The binder, a nanobody, covered a patch on a bacterial VapC45 PIN-like domain-containing protein where a helix runs through a short loop into a β-strand. Valine and isoleucine side chains give this surface a nonpolar center, bordered by acidic residues and a lysine. All structures and binding effects described here were computed, and only experiments could confirm them.

Target sequence: MRILLDECAPRPLKRELADYEVCTVVEMGWSGKKNGELLRLMSQEGFTILLTTDQNLRYQQNLQQAGVAVIVLVATSNKLSDLLPLMPDACSVLDKVSPGEVIEVGGS

Starting nanobody: EVQLVESGGGLVQAGESLRLSCAASGSISDFDMMGWYRQPPGKQREGVAAIYSERAIYYAESVKGRFAISKANAKNTVYLQMNSLRPEDTAVYYCKVKWSGTTYWGQGTQVTVSS

This is the structural model for those sequences.
Amino acid sequence: MRILLDECAPRPLKRELADYEVCTVVEMGWSGKKNGELLRLMSQEGFTILLTTDQNLRYQQNLQQAGVAVIVLVATSNKLSDLLPLMPDACSVLDKVSPGEVIEVGGS
Amino acid sequence: EVQLVESGGGLVQAGESLRLSCAASGSISDFDMMGWYRQPPGKQREGVAAIYSERAIYYAESVKGRFAISKANAKNTVYLQMNSLRPEDTAVYYCKVKWSGTTYWGQGTQVTVSS
């Protein structure tokens, strides 16, 4: 399982995903790619999970075809300290989610 | 083995609400996922909403803001509150549970929304 960490999310979150192959959008050279292009690149490079904090993403039709599920961390802020408490829930669903789903973690 | 009993479907007018219930024969706190799928007439079954944990929830874009999924652990029941119903929400709605790598489906309940 290869996980892509979106550029809006703090890079240190990679530590919470130590059991998985995790790359950032920046490390892949994909900064600023539009959502459809990002999904195409993810499919080509074998990424199945996008971990992000962007709640406004609209991917539904493209996610299924790309074989990608999106996990959206929903916290008070995008600071590491506000996102870290969500990571146990995010990790617990990584092997349970289905392509085409956008799962919000944290919100209420 | 998990048994699922669905209820709450029916015929309603556009703009009205329905609440679907799915009672499970196991402790729902142990499930990997509980959710609702639907099959519109002539279309493939599609996801509607799912709970993976208290804080990990999926909604299909078409229902976000109108539908709310919840669970009552003490009653071993998962709910789907469906507000502002539209004719395109017409479908057979299925409860789905994943537990210990096995998927269980309910029998389905018909929801029909007239204009």

Residues are numbered sequentially along each chain, not by an antibody convention. At the start, the binder's CDR2 loop lay along the strand, its R55 and I57 forming backbone hydrogen bonds with target G106 and E104. Binder Y52 rested on target V93, K96, V97 and I103, while binder D32, R55 and K64 formed salt bridges with target K96, D89 and E104, respectively. Each design was made from, and compared with, the best one so far, called the baseline.

## Design 1: Y58V

The CDR2 swap Y58V was predicted to weaken binding greatly. The tyrosine had lain against E101 and V102 on the target strand, and with valine no reliable binding mode emerged. A short, branched side chain probably could not cover the surface that the ring had reached.

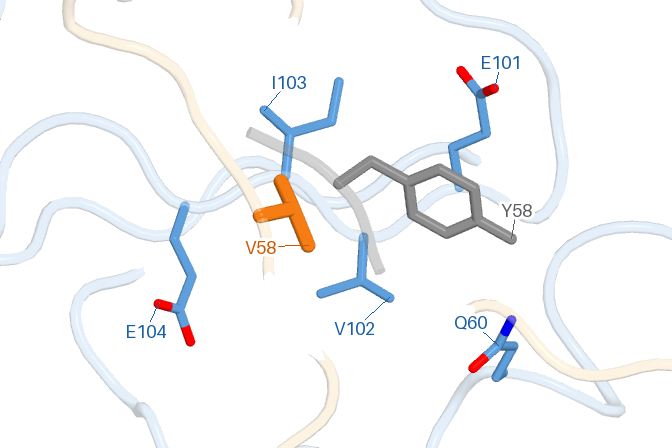
Y58V near target Q60 and E101 to E104, with the old side chain in gray, the new one in orange and target residues in blue. Throughout, dashed lines are the polar contacts of just the one model drawn; only those that persist from model to model count as bonds in the text.

## Design 2: S53T

S53T, also in CDR2, was computed to be favorable and became the baseline. Serine had only grazed D89 on the target helix, whereas threonine pressed against it and formed a hydrogen bond. The added methyl group may have supplied contact surface while helping to orient the hydroxyl.

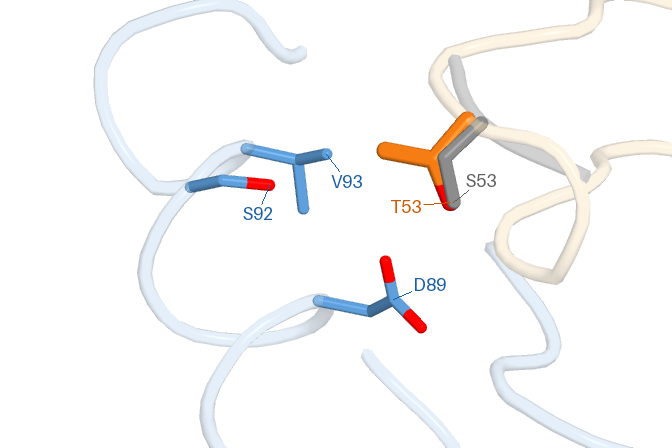
S53T beside target D89, S92 and V93.

## Design 3: Y52I+I57K+Y58F

The CDR2 combination Y52I+I57K+Y58F was superior by the score, and all three swaps were carried forward. Binder I52 kept the packing against target V93, K96 and I103 but gave up the tyrosine's contact with V97 and hydrogen bond to E101. Binder K57 preserved the backbone bond to target E104 and brought a positive charge near that acid. Binder F58 stayed on target V102, exchanging E101 and I103 for L57.

Elsewhere, binder M33 settled against target E101 and I103, and binder K96 gained a salt bridge to E101. Hydrogen bonds from binder T53 to target D89 and from binder R55 to the backbone of target P85 were lost. Removing the tyrosine hydroxyls may have freed E101 for a charged partner, but no single swap could be credited.

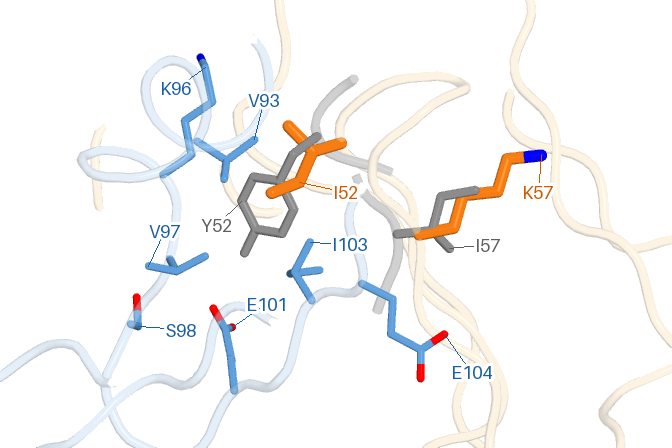
Y52I and I57K with target V93, K96, V97, E101, I103 and E104.

## Design 4: D32N+K57Y+F58N

The calculation strongly disfavored D32N+K57Y+F58N. In the baseline, D32 of CDR1 leaned on target K96, binder K57 bonded to the E104 backbone, and binder F58 covered target L57 and V102. The variant could not be placed with confidence. Putting a polar amide on a nonpolar patch was one plausible cost, and removing two charges was another.

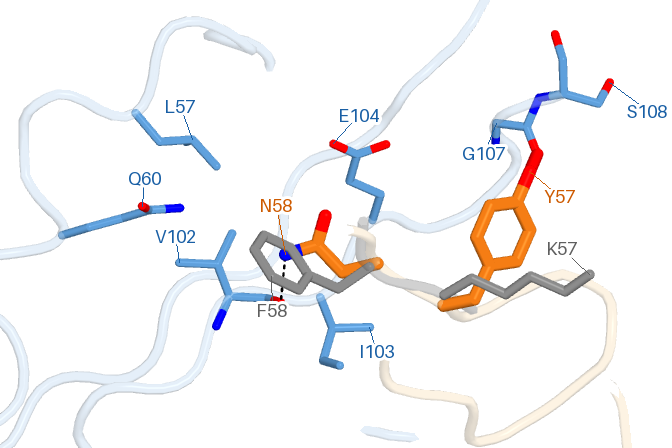
F58N and K57Y near target L57, Q60, V102, I103 and E104.

## Design 5: K57I

K57I, a return to the starting residue, was far inferior by the score. Lysine's hydrogen bond to target E104 ran through the backbone, and isoleucine had once made the same bond, yet this variant had no dependable pose. The contacts did not explain this. The remodeled loop may have come to rely on a positive charge near E104.

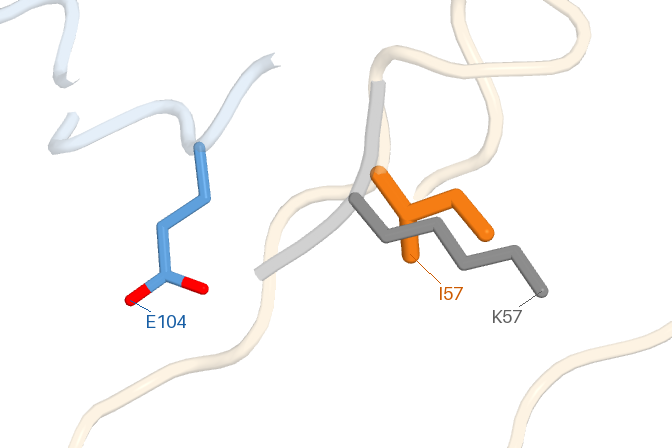
K57I opposite target E104.

## Design 6: D32I+K57Q+F58I

D32I+K57Q+F58I was computed to be highly unfavorable. The replaced residues had met target K96, the E104 backbone, and L57 and V102, respectively, and no convincing complex formed without them. Two charges and an aromatic ring disappeared together, so their contributions could not be separated.

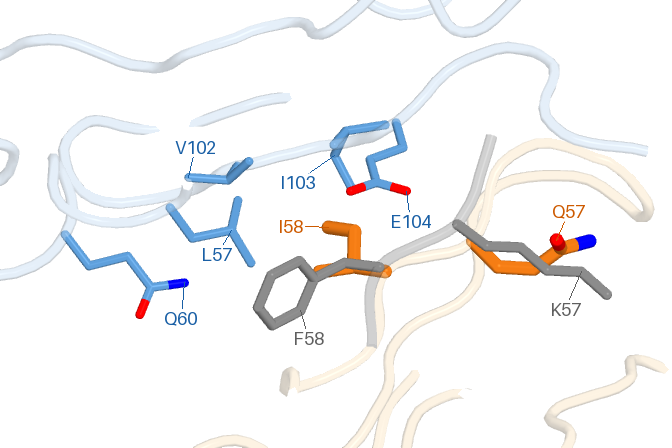
F58I and K57Q, laid onto the earlier design's pose, near target L57, Q60, V102, I103 and E104.

## Design 7: D32P

A large weakening of binding was predicted for D32P in CDR1. Aspartate had rested against target K96, while the proline variant found no well-defined position. Proline both removes a negative charge beside that lysine and restricts the backbone, and either effect could have been responsible.

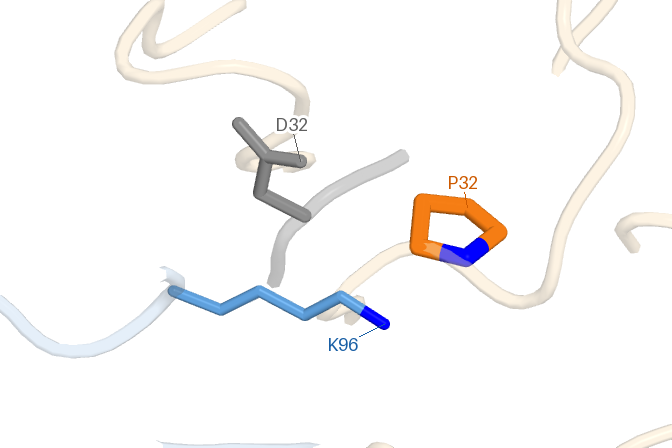
D32P next to target K96.

## Design 8: T103N

The CDR3 swap T103N was favored by the calculation and joined the baseline. Neither threonine nor asparagine touched the target consistently, so direct contacts did not account for the gain. An effect on the shape of CDR3, which also carried binder K96 and K98, was possible.

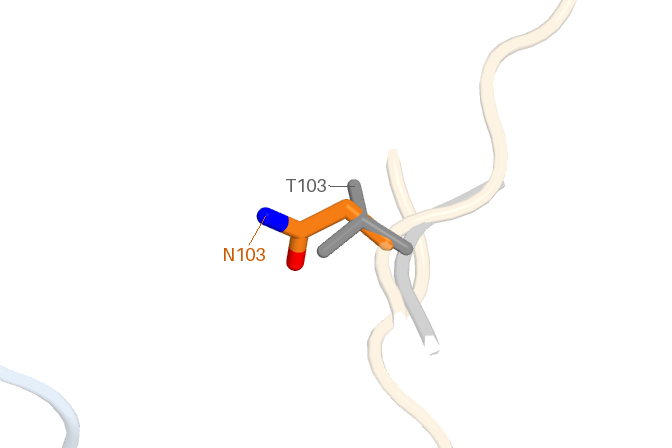
T103N on the binder, with no target residue close enough to be drawn.

## Design 9: D32E+R55S+K96L

D32E+R55S+K96L, spanning all three CDRs, was predicted to weaken binding severely. Binder R55 and K96 had formed salt bridges with target D89 and E101, and binder D32 had touched the target's own K96. The variant's placement was uncertain. Neither serine nor leucine can form an ion pair, which offered a likely reason, although the longer acid at position 32 may also have mattered.

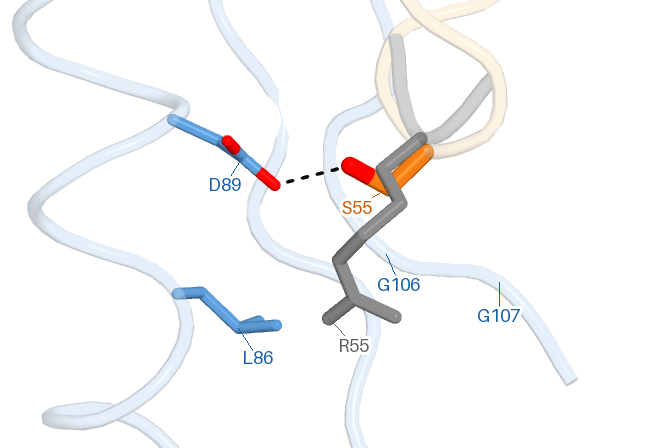
R55S near target L86, D89, G106 and G107.

## Design 10: R55K

R55K in CDR2 was computed to be about neutral, and the baseline kept its arginine. Lysine retained the packing against target D89 and the backbone bond with target G106, but not the salt bridge to D89. That bridge therefore seemed dispensable when a long, positive side chain remained.

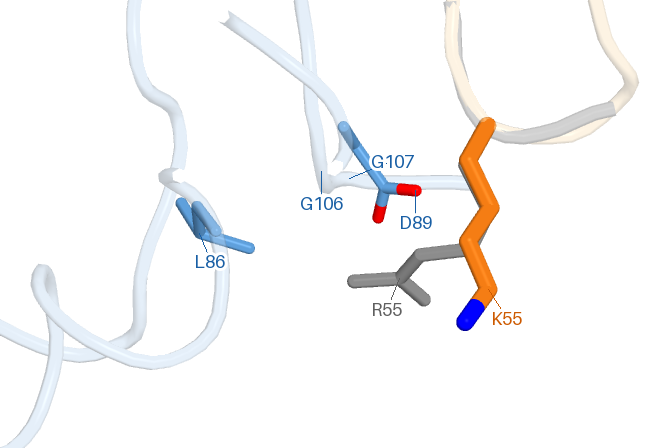
R55K alongside target L86, D89, G106 and G107.

## Design 11: K57Y

On its own, K57Y was heavily disfavored by the calculation. Lysine had paired with the backbone of target E104, but tyrosine left the binder without a credible pose. Like isoleucine, it is uncharged, which supported the idea that this acidic edge suited a positive neighbor.

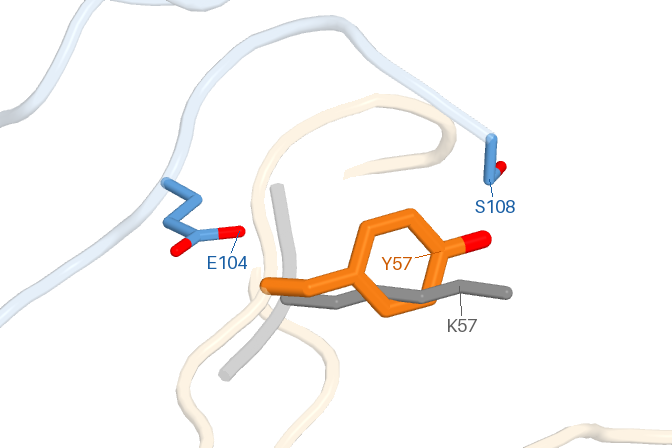
K57Y with target E104 and S108.

## Design 12: D32E+A56Y+F58Y

By the score, D32E+A56Y+F58Y was much inferior to the baseline. A56 of CDR2 had lightly brushed target V93 and I103 to V105, while binder D32 and F58 met target K96 and V102. No trustworthy arrangement was found for the variant. The swaps at 32 and 58 were chemically modest, so crowding at 56 was a reasonable but unproven suspect.

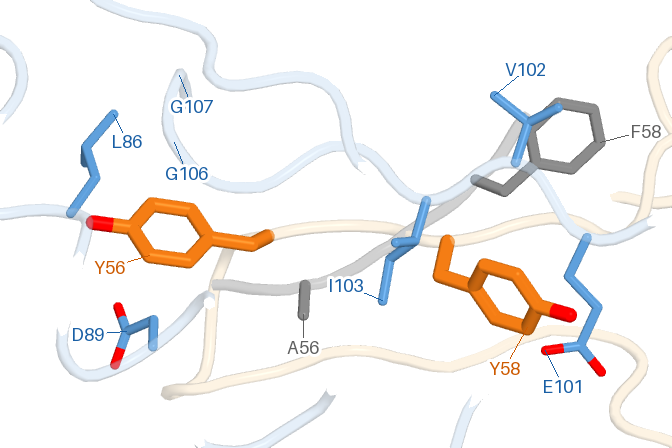
A56Y and F58Y among target L86, D89, E101, V102, I103 and G106.

## Design 13: A56F

The single swap A56F was computed to be very unfavorable. Alanine had sat just within reach of V93 on the target helix and I103 to V105 on the strand, and phenylalanine yielded no reliable complex. Such light contact need not mean spare room, and a ring here probably pushed CDR2 away from its backbone partners.

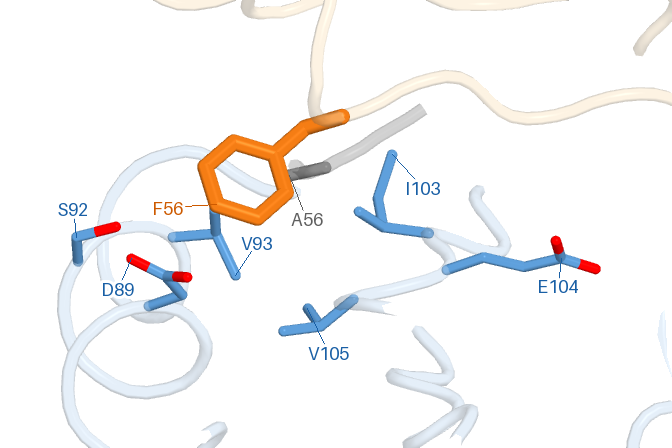
A56F facing target D89, S92, V93 and I103 to V105.

## Design 14: K98L

K98L in CDR3 was predicted to weaken binding sharply. The lysine had formed hydrogen bonds to target S98 and the backbone of target K96, along with a salt bridge to target E101. With leucine, the binding mode was unresolved. A hydrocarbon side chain can make none of these polar interactions, which likely explained the loss.

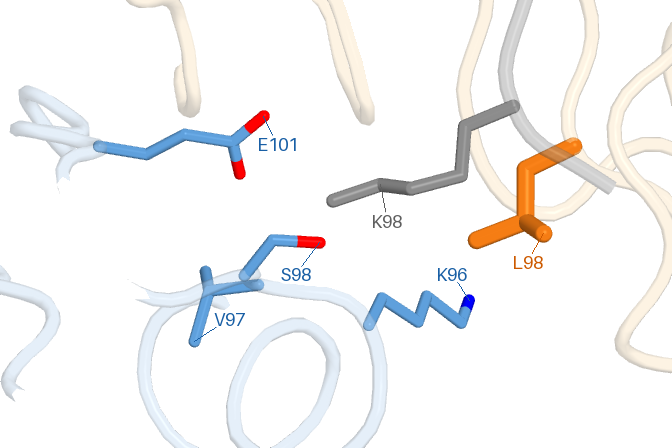
K98L beside target K96, V97, S98 and E101.

## Design 15: F58L

F58L in CDR2 proved far inferior by the score. Phenylalanine had rested on target V102, whereas leucine touched E101, V102 and I103, and binder M33 lost its contact with target I103. Touching more residues thus brought no advantage. The flat ring may have seated the loop in a way that preserved neighboring packing.

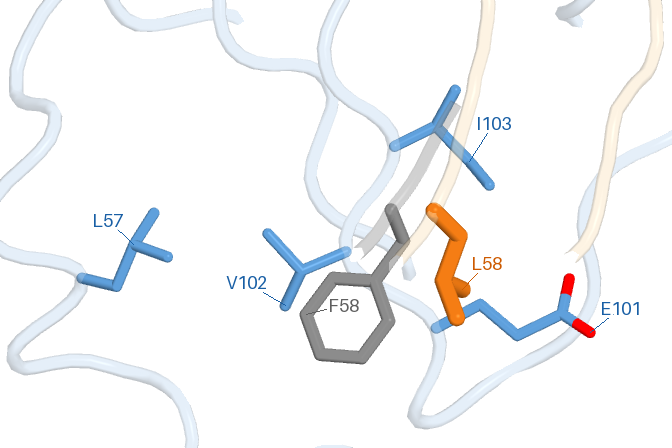
F58L against target L57, E101, V102 and I103.

## Design 16: I52F+R55K+K98L

I52F+R55K+K98L was strongly disfavored by the calculation. Binder F52 covered target V93, K96 and I103 as isoleucine had. Binder K55 kept its packing and backbone bond but lacked the salt bridge to target D89, and binder L98 made no lasting contact in place of the lysine's polar network. Binder M33 and F58 also lost their packing on the target strand.

A salt bridge from binder D32 to target K96, and renewed packing and hydrogen bonding between binder T53 and target D89, did not compensate. Given the single swaps, K98L was the likeliest cause, while the effect of I52F remained unknown.

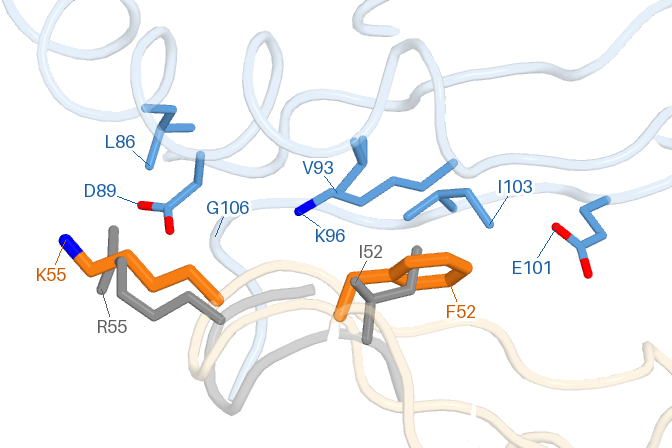
R55K and I52F with target D89, V93, K96, E101, I103 and G106.

## Design 17: R55S+F58Y+K98N

R55S+F58Y+K98N was computed to be unfavorable by a wide margin. Binder R55 and K98 had paired with target D89 and E101, and binder F58 had covered target V102. The variant took up no clear position. Serine and asparagine, though polar, probably lacked the reach and charge to serve those acids, and the added hydroxyl at 58 could not be judged separately.

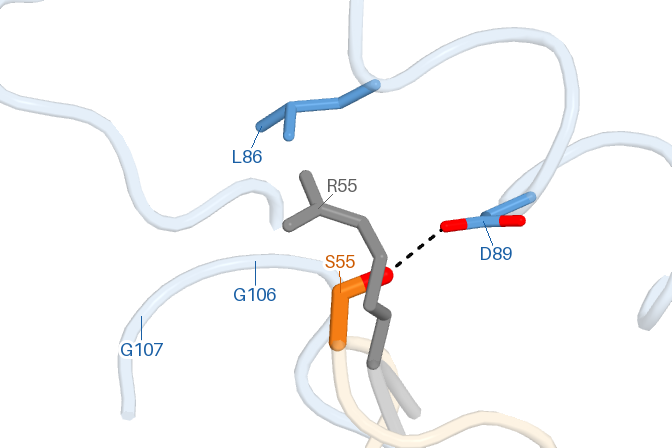
R55S in the vicinity of target L86, D89, G106 and G107.

## Design 18: D32S+R55K+F58L

D32S+R55K+F58L was predicted to weaken binding greatly. The original residues had engaged target K96, D89, G106 and V102, but the new complex was too uncertain for its contacts to be read. R55K alone had been neutral and F58L alone very costly, so losing the ring may have sufficed, with an unknown contribution from D32S.

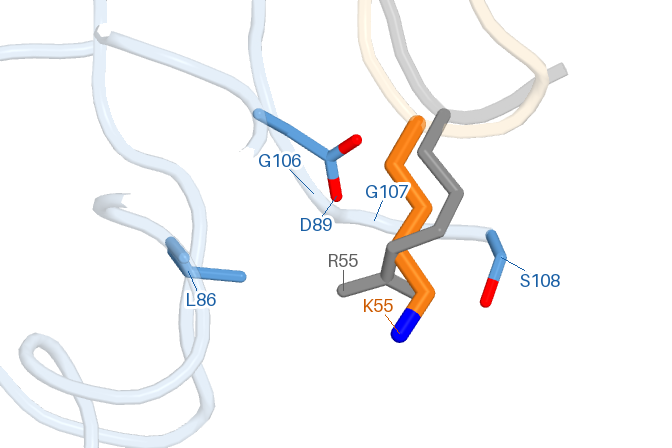
R55K near target L86, D89 and G106 to S108.

## What the target wants from a binder

The best design overall was design 8, carrying Y52I+S53T+I57K+Y58F+T103N. It was far superior to the start by the score, and its interface was modeled with confidence.

Final nanobody: EVQLVESGGGLVQAGESLRLSCAASGSISDFDMMGWYRQPPGKQREGVAAIITERAKFYAESVKGRFAISKANAKNTVYLQMNSLRPEDTAVYYCKVKWSGTNYWGQGTQVTVSS

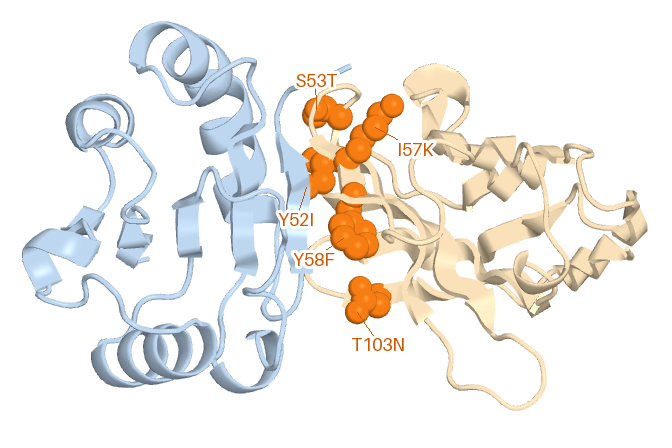
The whole final complex, with the target in pale blue, the binder in pale orange and the side chains that differ from the start as orange spheres.

The predictions favored a CDR2 whose backbone paired with target G106 and E104 through positions 55 and 57, with nonpolar packing alongside. Binder I52 covered target V93 and I103, binder M33 also reached I103, and binder F58 lay on target V102. Position 58 appeared to need an aromatic ring, and position 56 a small side chain. Threonine at 53 and asparagine at 103 were each favored, although the former's hydrogen bond did not persist and the latter had no steady partner.

Around this center, the preferred design matched the target's charges. Binder K96 and K98 paired with target E101, binder K64 and K57 lay by target E104, either arginine or lysine at 55 faced target D89, and binder D32 sat against target K96. The calculations argued against hydrophobic or aromatic replacements for the lysine at 57, leucine at 98, a bulky ring at 56, aliphatic side chains at 58, and proline at 32.